A phenylalanine on a helix, close to a pair of tyrosines, marks this site on a gamma-tubulin complex component. The binder is a nanobody, numbered sequentially along its chain. All structures and changes in binding are computed, not measured.

Target sequence: MNKYNKIFSFLLQLKHMVWTLKDVWFHLKRTALVKHASNSVQFRQLQLYKHEMQHFVKVIQGYIANQILHVTWCEFGNQLSSVGNLEEIYRTHAEYLNKAIFRGLLTEKAAPVMNIIHSIFSLILKFRSQLISQSWNFDNSKHVAVHPNFGLMQQSYNTFKYYSHFLFNVVTKLVNRGYQPHLEDFLLRINFNNYYKDN

Starting nanobody: QVQLVESGGGLVQPGGSLRLSCAASGSTSDILIIGWYRQAPGEQRESVASMPYDGGTLYADSVKGRFTISRDNAKNTVALQMNSLKPEDTAVYYCHALVLSRGDYENYWGQGTQVTVSS

Mutations are always in the nanobody, and the residues they touch are the target's. Each trial is compared with the parent sequence, the best design so far.

## Trial 1: CDR1 and CDR3

What happens with Leu32Phe and Asp104Asn? Leu32 grazes Phe166, Val170 and Lys173, while Asp104 forms a salt bridge with Lys109. Predicted affinity falls sharply, and no reliable pose emerges. The lost charge may matter, though the larger ring could also contribute.

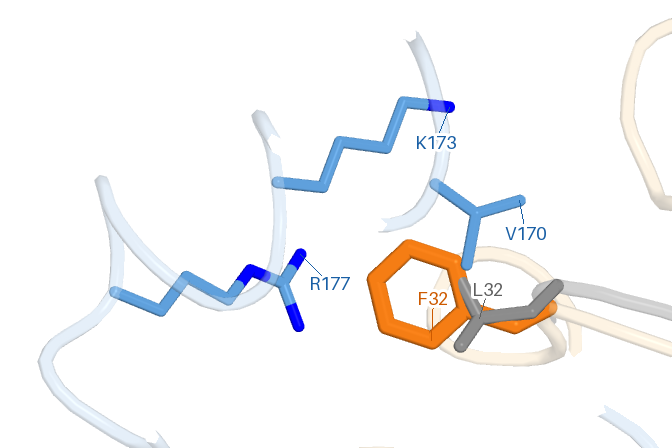
Leu32Phe near Val170, Lys173 and Arg177, with the old side chain gray, the new one orange and target residues blue. These views use one predicted model apiece and draw its polar contacts as dashes; the text follows the consensus of the predictions, so the two can differ.

## Trial 2: Within CDR3

How do Arg102Val and Tyr105Arg fare? Arg102 brushes Tyr179, and Tyr105 lies against the target's Leu105, Lys109, Ala110 and Val113. There is a large fall in predicted affinity, with no dependable pose. Arginine may suit this largely nonpolar spot beside a lysine poorly.

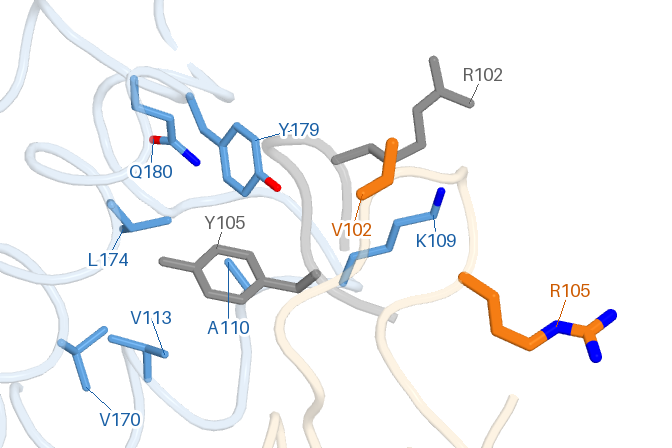
Tyr105Arg and Arg102Val, overlaid on the parent pose near Lys109, Val113 and Tyr179.

## Trial 3: Two polar replacements

What follows from Asp30Asn and Leu98Ser? Asp30 pairs with Arg177, and Leu98 rests on Pro112. Predicted affinity falls. Asn30 hydrogen-bonds to Arg177 and Ser98 still meets Pro112, but the nanobody's Asp104 loses Lys109. Weaker charge pairing is a plausible cause.

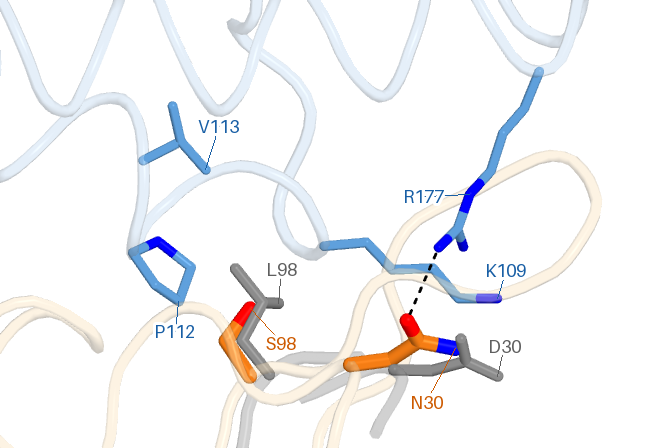
Leu98Ser and Asp30Asn with the target's Pro112 and Arg177.

## Trial 4: CDR2 and position 100

What about Asp54Tyr, Thr57Met, Leu58Phe and Leu100Ile? Asp54 touches Phe166, Thr57 makes a backbone hydrogen bond with Tyr163, Leu58 leans on that tyrosine, and Leu100 contacts Leu174 and Tyr179.

Together they make predicted affinity fall. Phe58 and Ile100 keep their partners, and Tyr54 meets His165 and Asn169. Backbone bonds to Tyr162 and Tyr163 vanish, suggesting a poorer fit for CDR2.

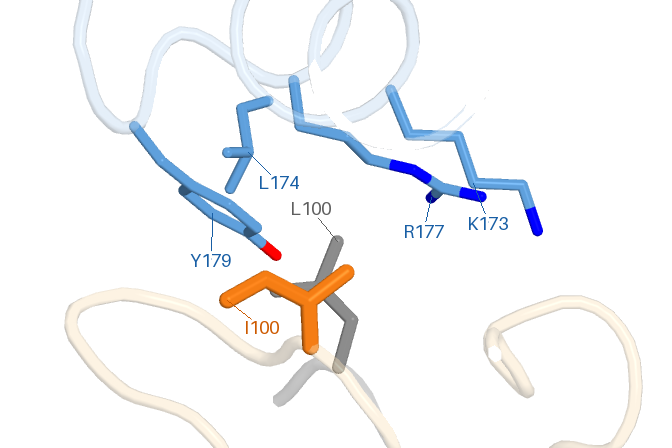
Leu100Ile beside the target's Leu174 and Tyr179.

## Trial 5: Positions 52 and 57

What do Pro52Leu and Thr57Phe do? Pro52 sits against Phe166, and Thr57 has its backbone bond with Tyr163. Predicted affinity rises, making this the parent sequence.

Leu52 spans Phe166, Asn169 and Val170, and Phe57 makes a backbone bond with Tyr162. The nanobody's Asp54 gains a salt bridge to Lys173, its Tyr59 a backbone bond with Tyr163, and its Lys64 a hydrogen bond to Thr159. Some other contacts go, but leucine's reach probably helps cover the helix.

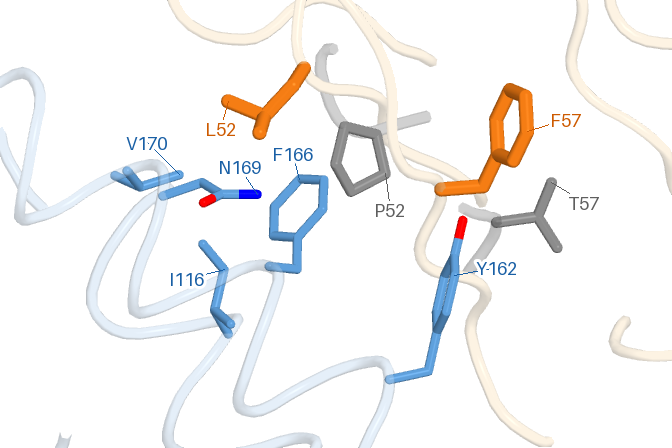
Pro52Leu and Thr57Phe among the target's Tyr162, Phe166, Asn169 and Val170.

## Trial 6: Positions 98 and 105

How does the site respond to Leu98Asp and Tyr105Gln? Leu98 covers Pro112, while Tyr105 now contacts Lys109, Ala110 and Leu174 and hydrogen-bonds to Gln180. Predicted affinity falls steeply, leaving no trustworthy pose. Polar side chains are probably poor covers for these nonpolar surfaces.

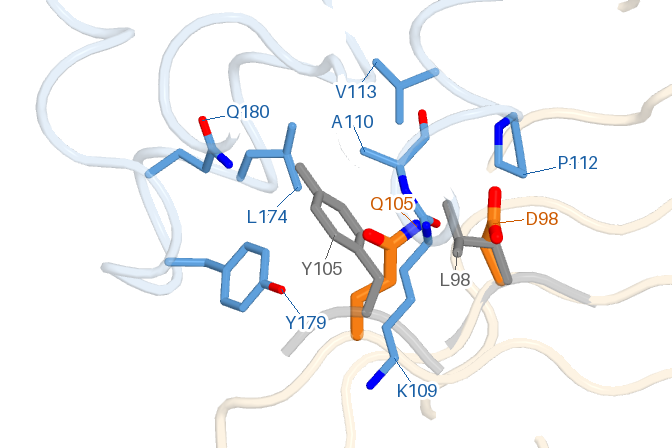
Tyr105Gln and Leu98Asp, overlaid on the parent pose near Lys109, Pro112 and Leu174.

## Trial 7: Three leucines and an aspartate

What comes of Leu52Phe, Leu98Ala, Leu100Arg and Asp104Leu? Leu52 spans Phe166, Asn169 and Val170; Leu98 meets Pro112; Leu100 touches Leu174, Arg177 and Tyr179; and Asp104 pairs with Lys109. The result is a large fall in predicted affinity, without a settled pose. Removing an acid and placing arginine near Arg177 may both hurt.

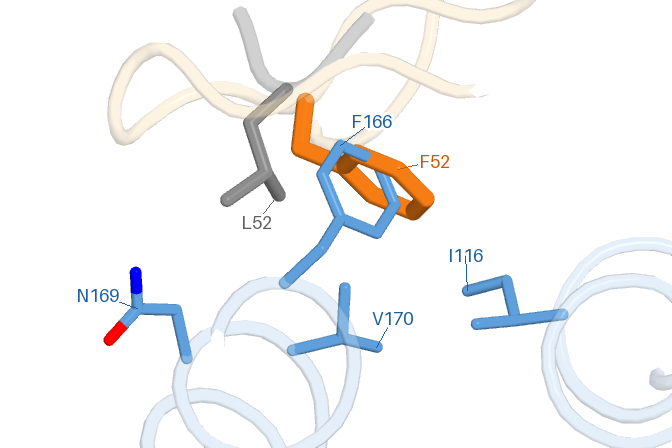
Leu52Phe, overlaid on the parent pose near Phe166, Asn169 and Val170.

## Trial 8: Two glutamines

What changes with Met51Gln and Asp104Gln? Met51 only skims Phe166, whereas Asp104 bridges to Lys109. Predicted affinity falls a long way. Neither glutamine holds a steady contact, the pose shifts, and the nanobody's Asp54 loses Lys173. An uncharged amide is probably a weak substitute for the acid at 104.

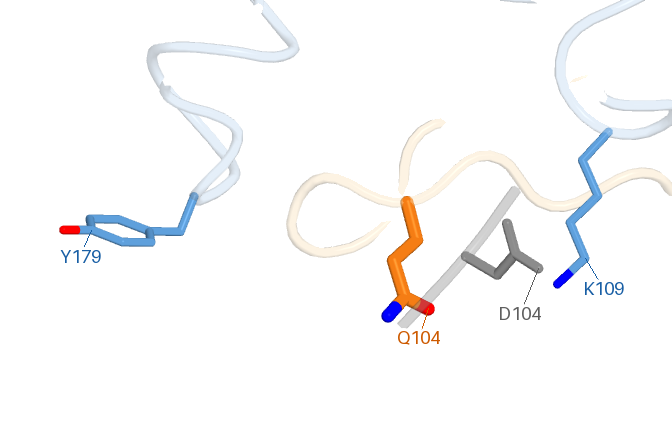
Asp104Gln near the target's Lys109 and Tyr179.

## Trial 9: Rings and a glycine

Where do Asp54Tyr, Leu100Gly, Ser101Phe and Asp104Tyr lead? The aspartates pair with Lys173 and Lys109, respectively. Leu100 contacts Leu174, Arg177 and Tyr179, and Ser101 grazes Tyr179.

Predicted affinity falls. Tyr54 finds no lasting partner, and Gly100 and Phe101 make only glancing contact. New hydrogen bonds, including a backbone bond between Tyr104 and Gln180, apparently cannot replace the salt bridges and leucine packing.

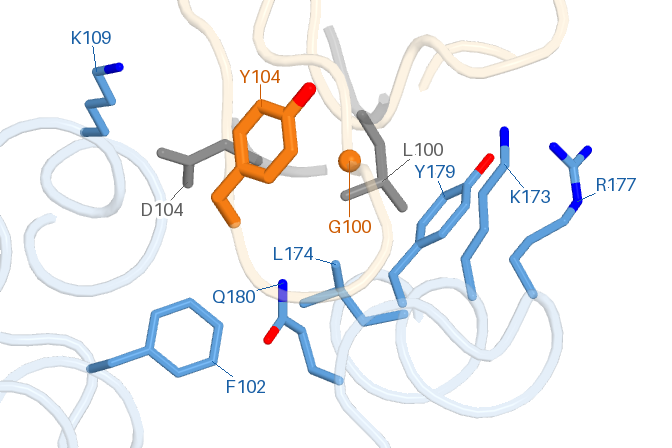
Leu100Gly and Asp104Tyr near the target's Lys109, Leu174, Tyr179 and Gln180.

## Trial 10: CDR2 and position 101

What is the effect of Asp54Tyr, Gly56Thr, Leu58Ser and Ser101Ala? Asp54 pairs with Lys173, and Leu58 nestles against Ile116, Tyr163 and Phe166. Gly56 brushes Tyr162 and Phe166, as Ser101 does Tyr179.

The set brings a fall in predicted affinity. In a shifted pose, Tyr54 meets His165 and Phe166, Thr56 touches Tyr162 and Tyr163, and Ser58 hydrogen-bonds to Tyr163. Losing leucine's nonpolar bulk and the salt bridge may outweigh these additions.

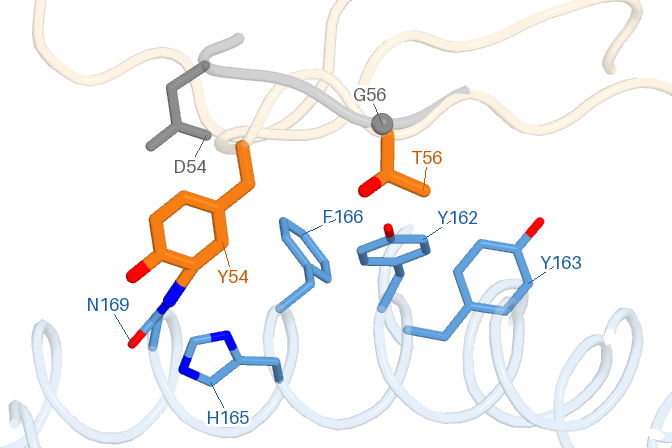
Asp54Tyr and Gly56Thr near Tyr162, His165 and Phe166, with the parent overlaid on the new pose.

## Trial 11: Positions 56 and 105

What if Gly56Pro accompanies Tyr105Thr? Gly56 lightly touches Tyr162 and Phe166; Tyr105 contacts Lys109, Ala110, Leu174 and Gln180. Here predicted affinity falls. Pro56 packs against both target rings, but Thr105 makes just a hydrogen bond to the Lys109 backbone. Threonine seems too short to fill tyrosine's place.

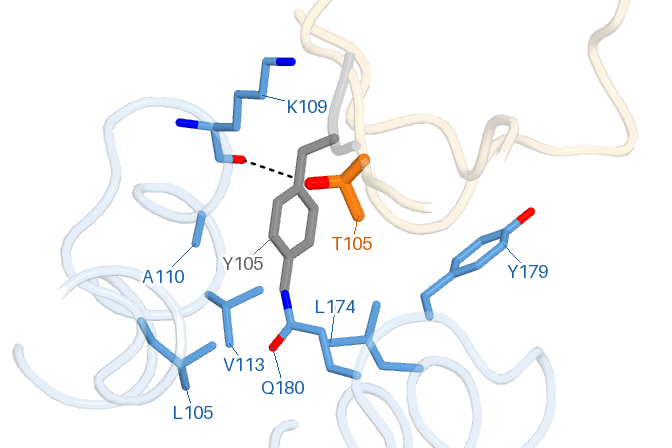
Tyr105Thr near the target's Lys109, Ala110, Leu174 and Gln180.

## Trial 12: CDR2 and CDR3

How do Asp54Tyr, Leu100Met, Asp104Met and Asn107Arg perform? The aspartates pair with Lys173 and Lys109, Leu100 meets Leu174, Arg177 and Tyr179, and Asn107 hydrogen-bonds to the Lys109 backbone. Predicted affinity falls heavily, and the pose is uncertain. Removing acids while adding arginine probably suits this lysine-bearing surface badly.

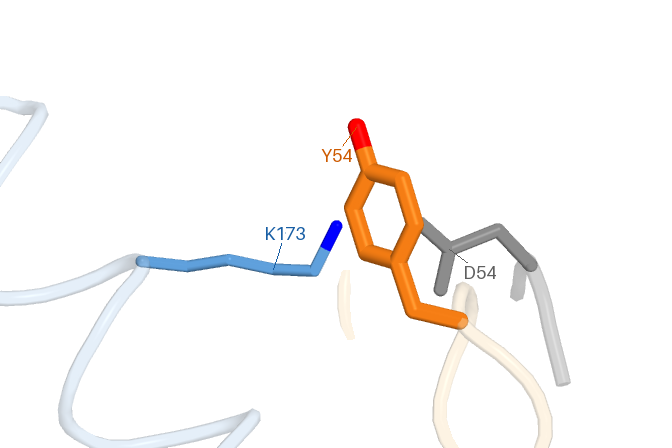
Asp54Tyr, overlaid on the parent pose beside Lys173.

## Trial 13: Two aromatic positions

What results from Phe57Leu and Tyr59Trp? The original residues make backbone bonds with Tyr162 and Tyr163, respectively. Predicted affinity falls. Leu57 contacts Tyr162, Phe166 and Asn169, while Trp59 reaches Asn115, Ser119, Tyr163 and Phe166. Both backbone bonds go, as does the bond from the nanobody's Lys64 to Thr159, so the added packing may displace the loop.

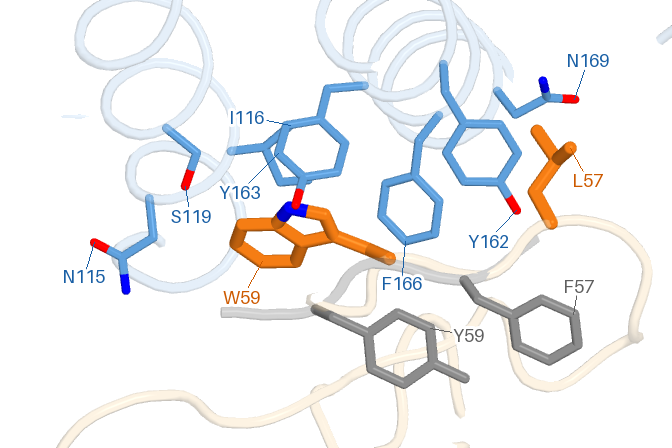
Phe57Leu and Tyr59Trp near Tyr162, Tyr163 and Phe166, with the parent overlaid on the new pose.

## Trial 14: Two asparagines

What do Leu98Asn and Asp104Asn bring? Leu98 rests on Pro112, and Asp104 pairs with Lys109. With these, predicted affinity falls. Asn98 keeps Pro112 and hydrogen-bonds to the Lys109 backbone, but Asn104 merely grazes Phe102, Lys109 and Gln180. The salt bridges to Lys109 and Lys173 disappear, a likely cost.

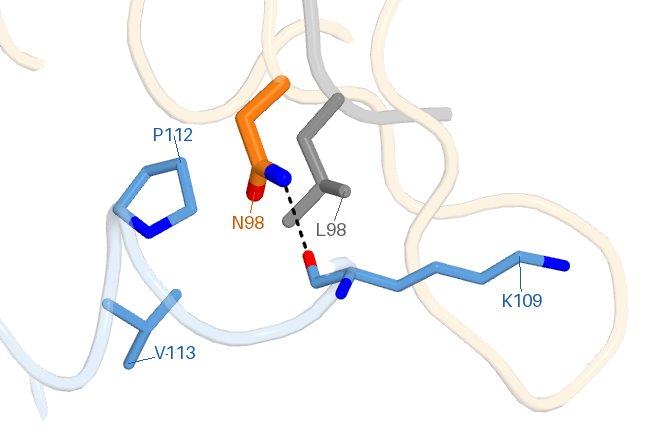
Leu98Asn beside the target's Lys109, Pro112 and Val113.

## Trial 15: CDR1 and CDR2

What happens with Ile33Arg, Leu52Asp, Gly56Val and Phe57Arg? Ile33 skims Pro112, Ile116 and Val170, and Leu52 covers Phe166, Asn169 and Val170. Gly56 brushes Tyr162 and Phe166, while Phe57 has a backbone bond with Tyr162.

Predicted affinity falls drastically, with no credible pose. Burying charges against this mostly nonpolar patch would be expected to carry a penalty.

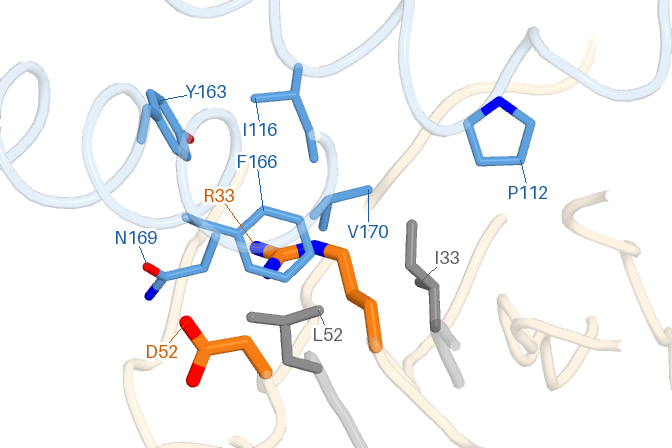
Leu52Asp and Ile33Arg, overlaid on the parent pose near Ile116, Phe166 and Val170.

## Trial 16: Position 57 and CDR3

How do Phe57Thr, Leu98Phe, Asp104Glu and Glu106Asp fare? Phe57 makes a backbone bond with Tyr162, Leu98 touches Pro112, Asp104 pairs with Lys109, and Glu106 lacks a steady partner. Predicted affinity rises, and this becomes the parent sequence.

Thr57 keeps the backbone bond, so no ring is needed for it. Phe98 covers both Pro112 and Val113, Glu104 preserves the salt bridge, and Asp106 leans on Lys109. The nanobody's Asp54 trades Lys173 for a hydrogen bond to Asn169. Broader packing with charge retained may explain the gain, though no mutation is isolated.

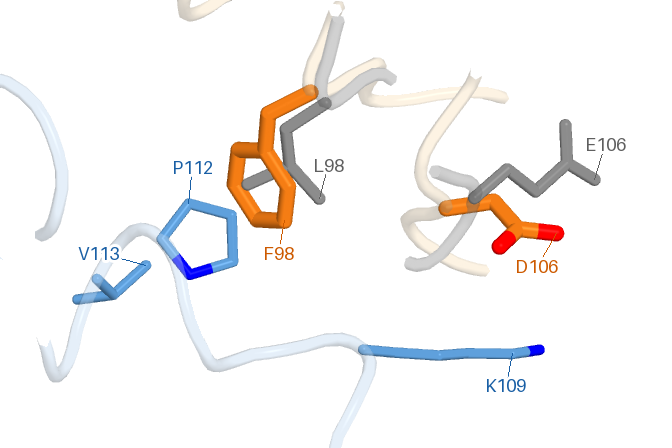
Leu98Phe and Glu106Asp with the target's Lys109, Pro112 and Val113.

## Trial 17: Across three loops

What about Asp30Gly, Ser50Thr, Tyr53Arg and Leu100Val? Asp30 grazes Arg177, Ser50 grazes Phe166, and Tyr53 lies against Lys173. Leu100 contacts Lys173, Leu174, Arg177 and Tyr179, making a backbone bond with Arg177.

Predicted affinity falls. Gly30 and Thr50 have no steady partners, Arg53 puts positive charge near Lys173, and Val100 retains only Lys173 and Leu174. Repulsion and shorter reach probably both contribute.

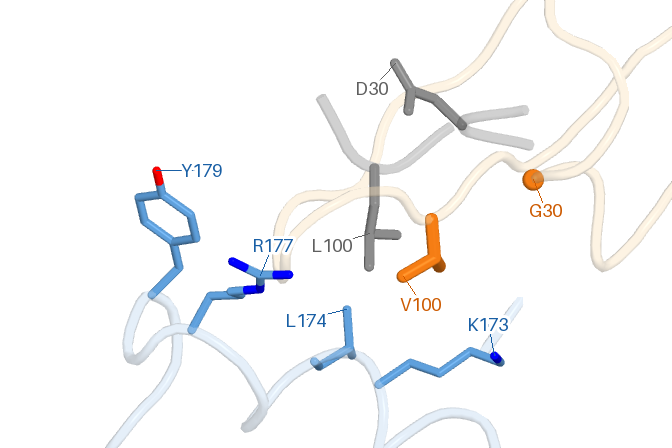
Leu100Val and Asp30Gly near the target's Lys173, Leu174, Arg177 and Tyr179.

## What this target wants

The best design comes from trial 16, with predicted affinity far above the start and a confidently modelled interface. It carries Pro52Leu, Leu98Phe, Asp104Glu and Glu106Asp, with position 57 back to threonine.

Final nanobody: QVQLVESGGGLVQPGGSLRLSCAASGSTSDILIIGWYRQAPGEQRESVASMLYDGGTLYADSVKGRFTISRDNAKNTVALQMNSLKPEDTAVYYCHAFVLSRGEYDNYWGQGTQVTVSS

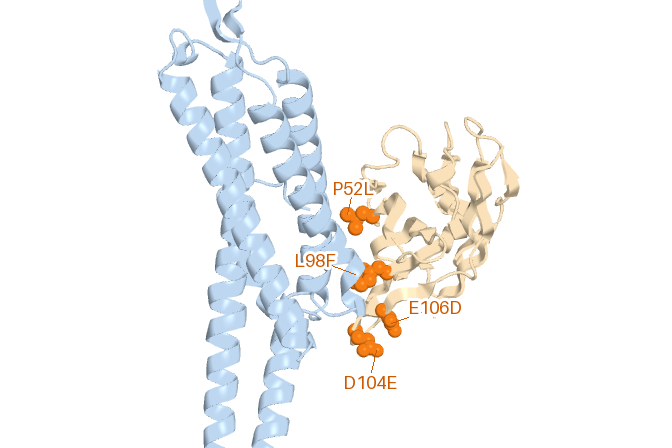
The final complex, with the target pale blue, the nanobody pale orange and changed side chains as orange spheres.

Because mutations come in groups, individual preferences are inferences. The predictions favor nonpolar cover from the nanobody: leucines at 52 and 58 around the target's Phe166, phenylalanine at 98 over Pro112 and Val113, and Leu100 and Tyr105 against Leu174 and Tyr179. They also favor an acid at 104 facing Lys109, and backbone bonds from positions 57 and 59 to Tyr162 and Tyr163.

Predicted affinity falls whenever position 104 loses its charge, Tyr105 or Leu100 is replaced, or Asp54 becomes tyrosine. The predictions likewise argue against small or polar residues at 98, charges on the nonpolar patch, and arginine beside the target's Lys109, Lys173 or Arg177.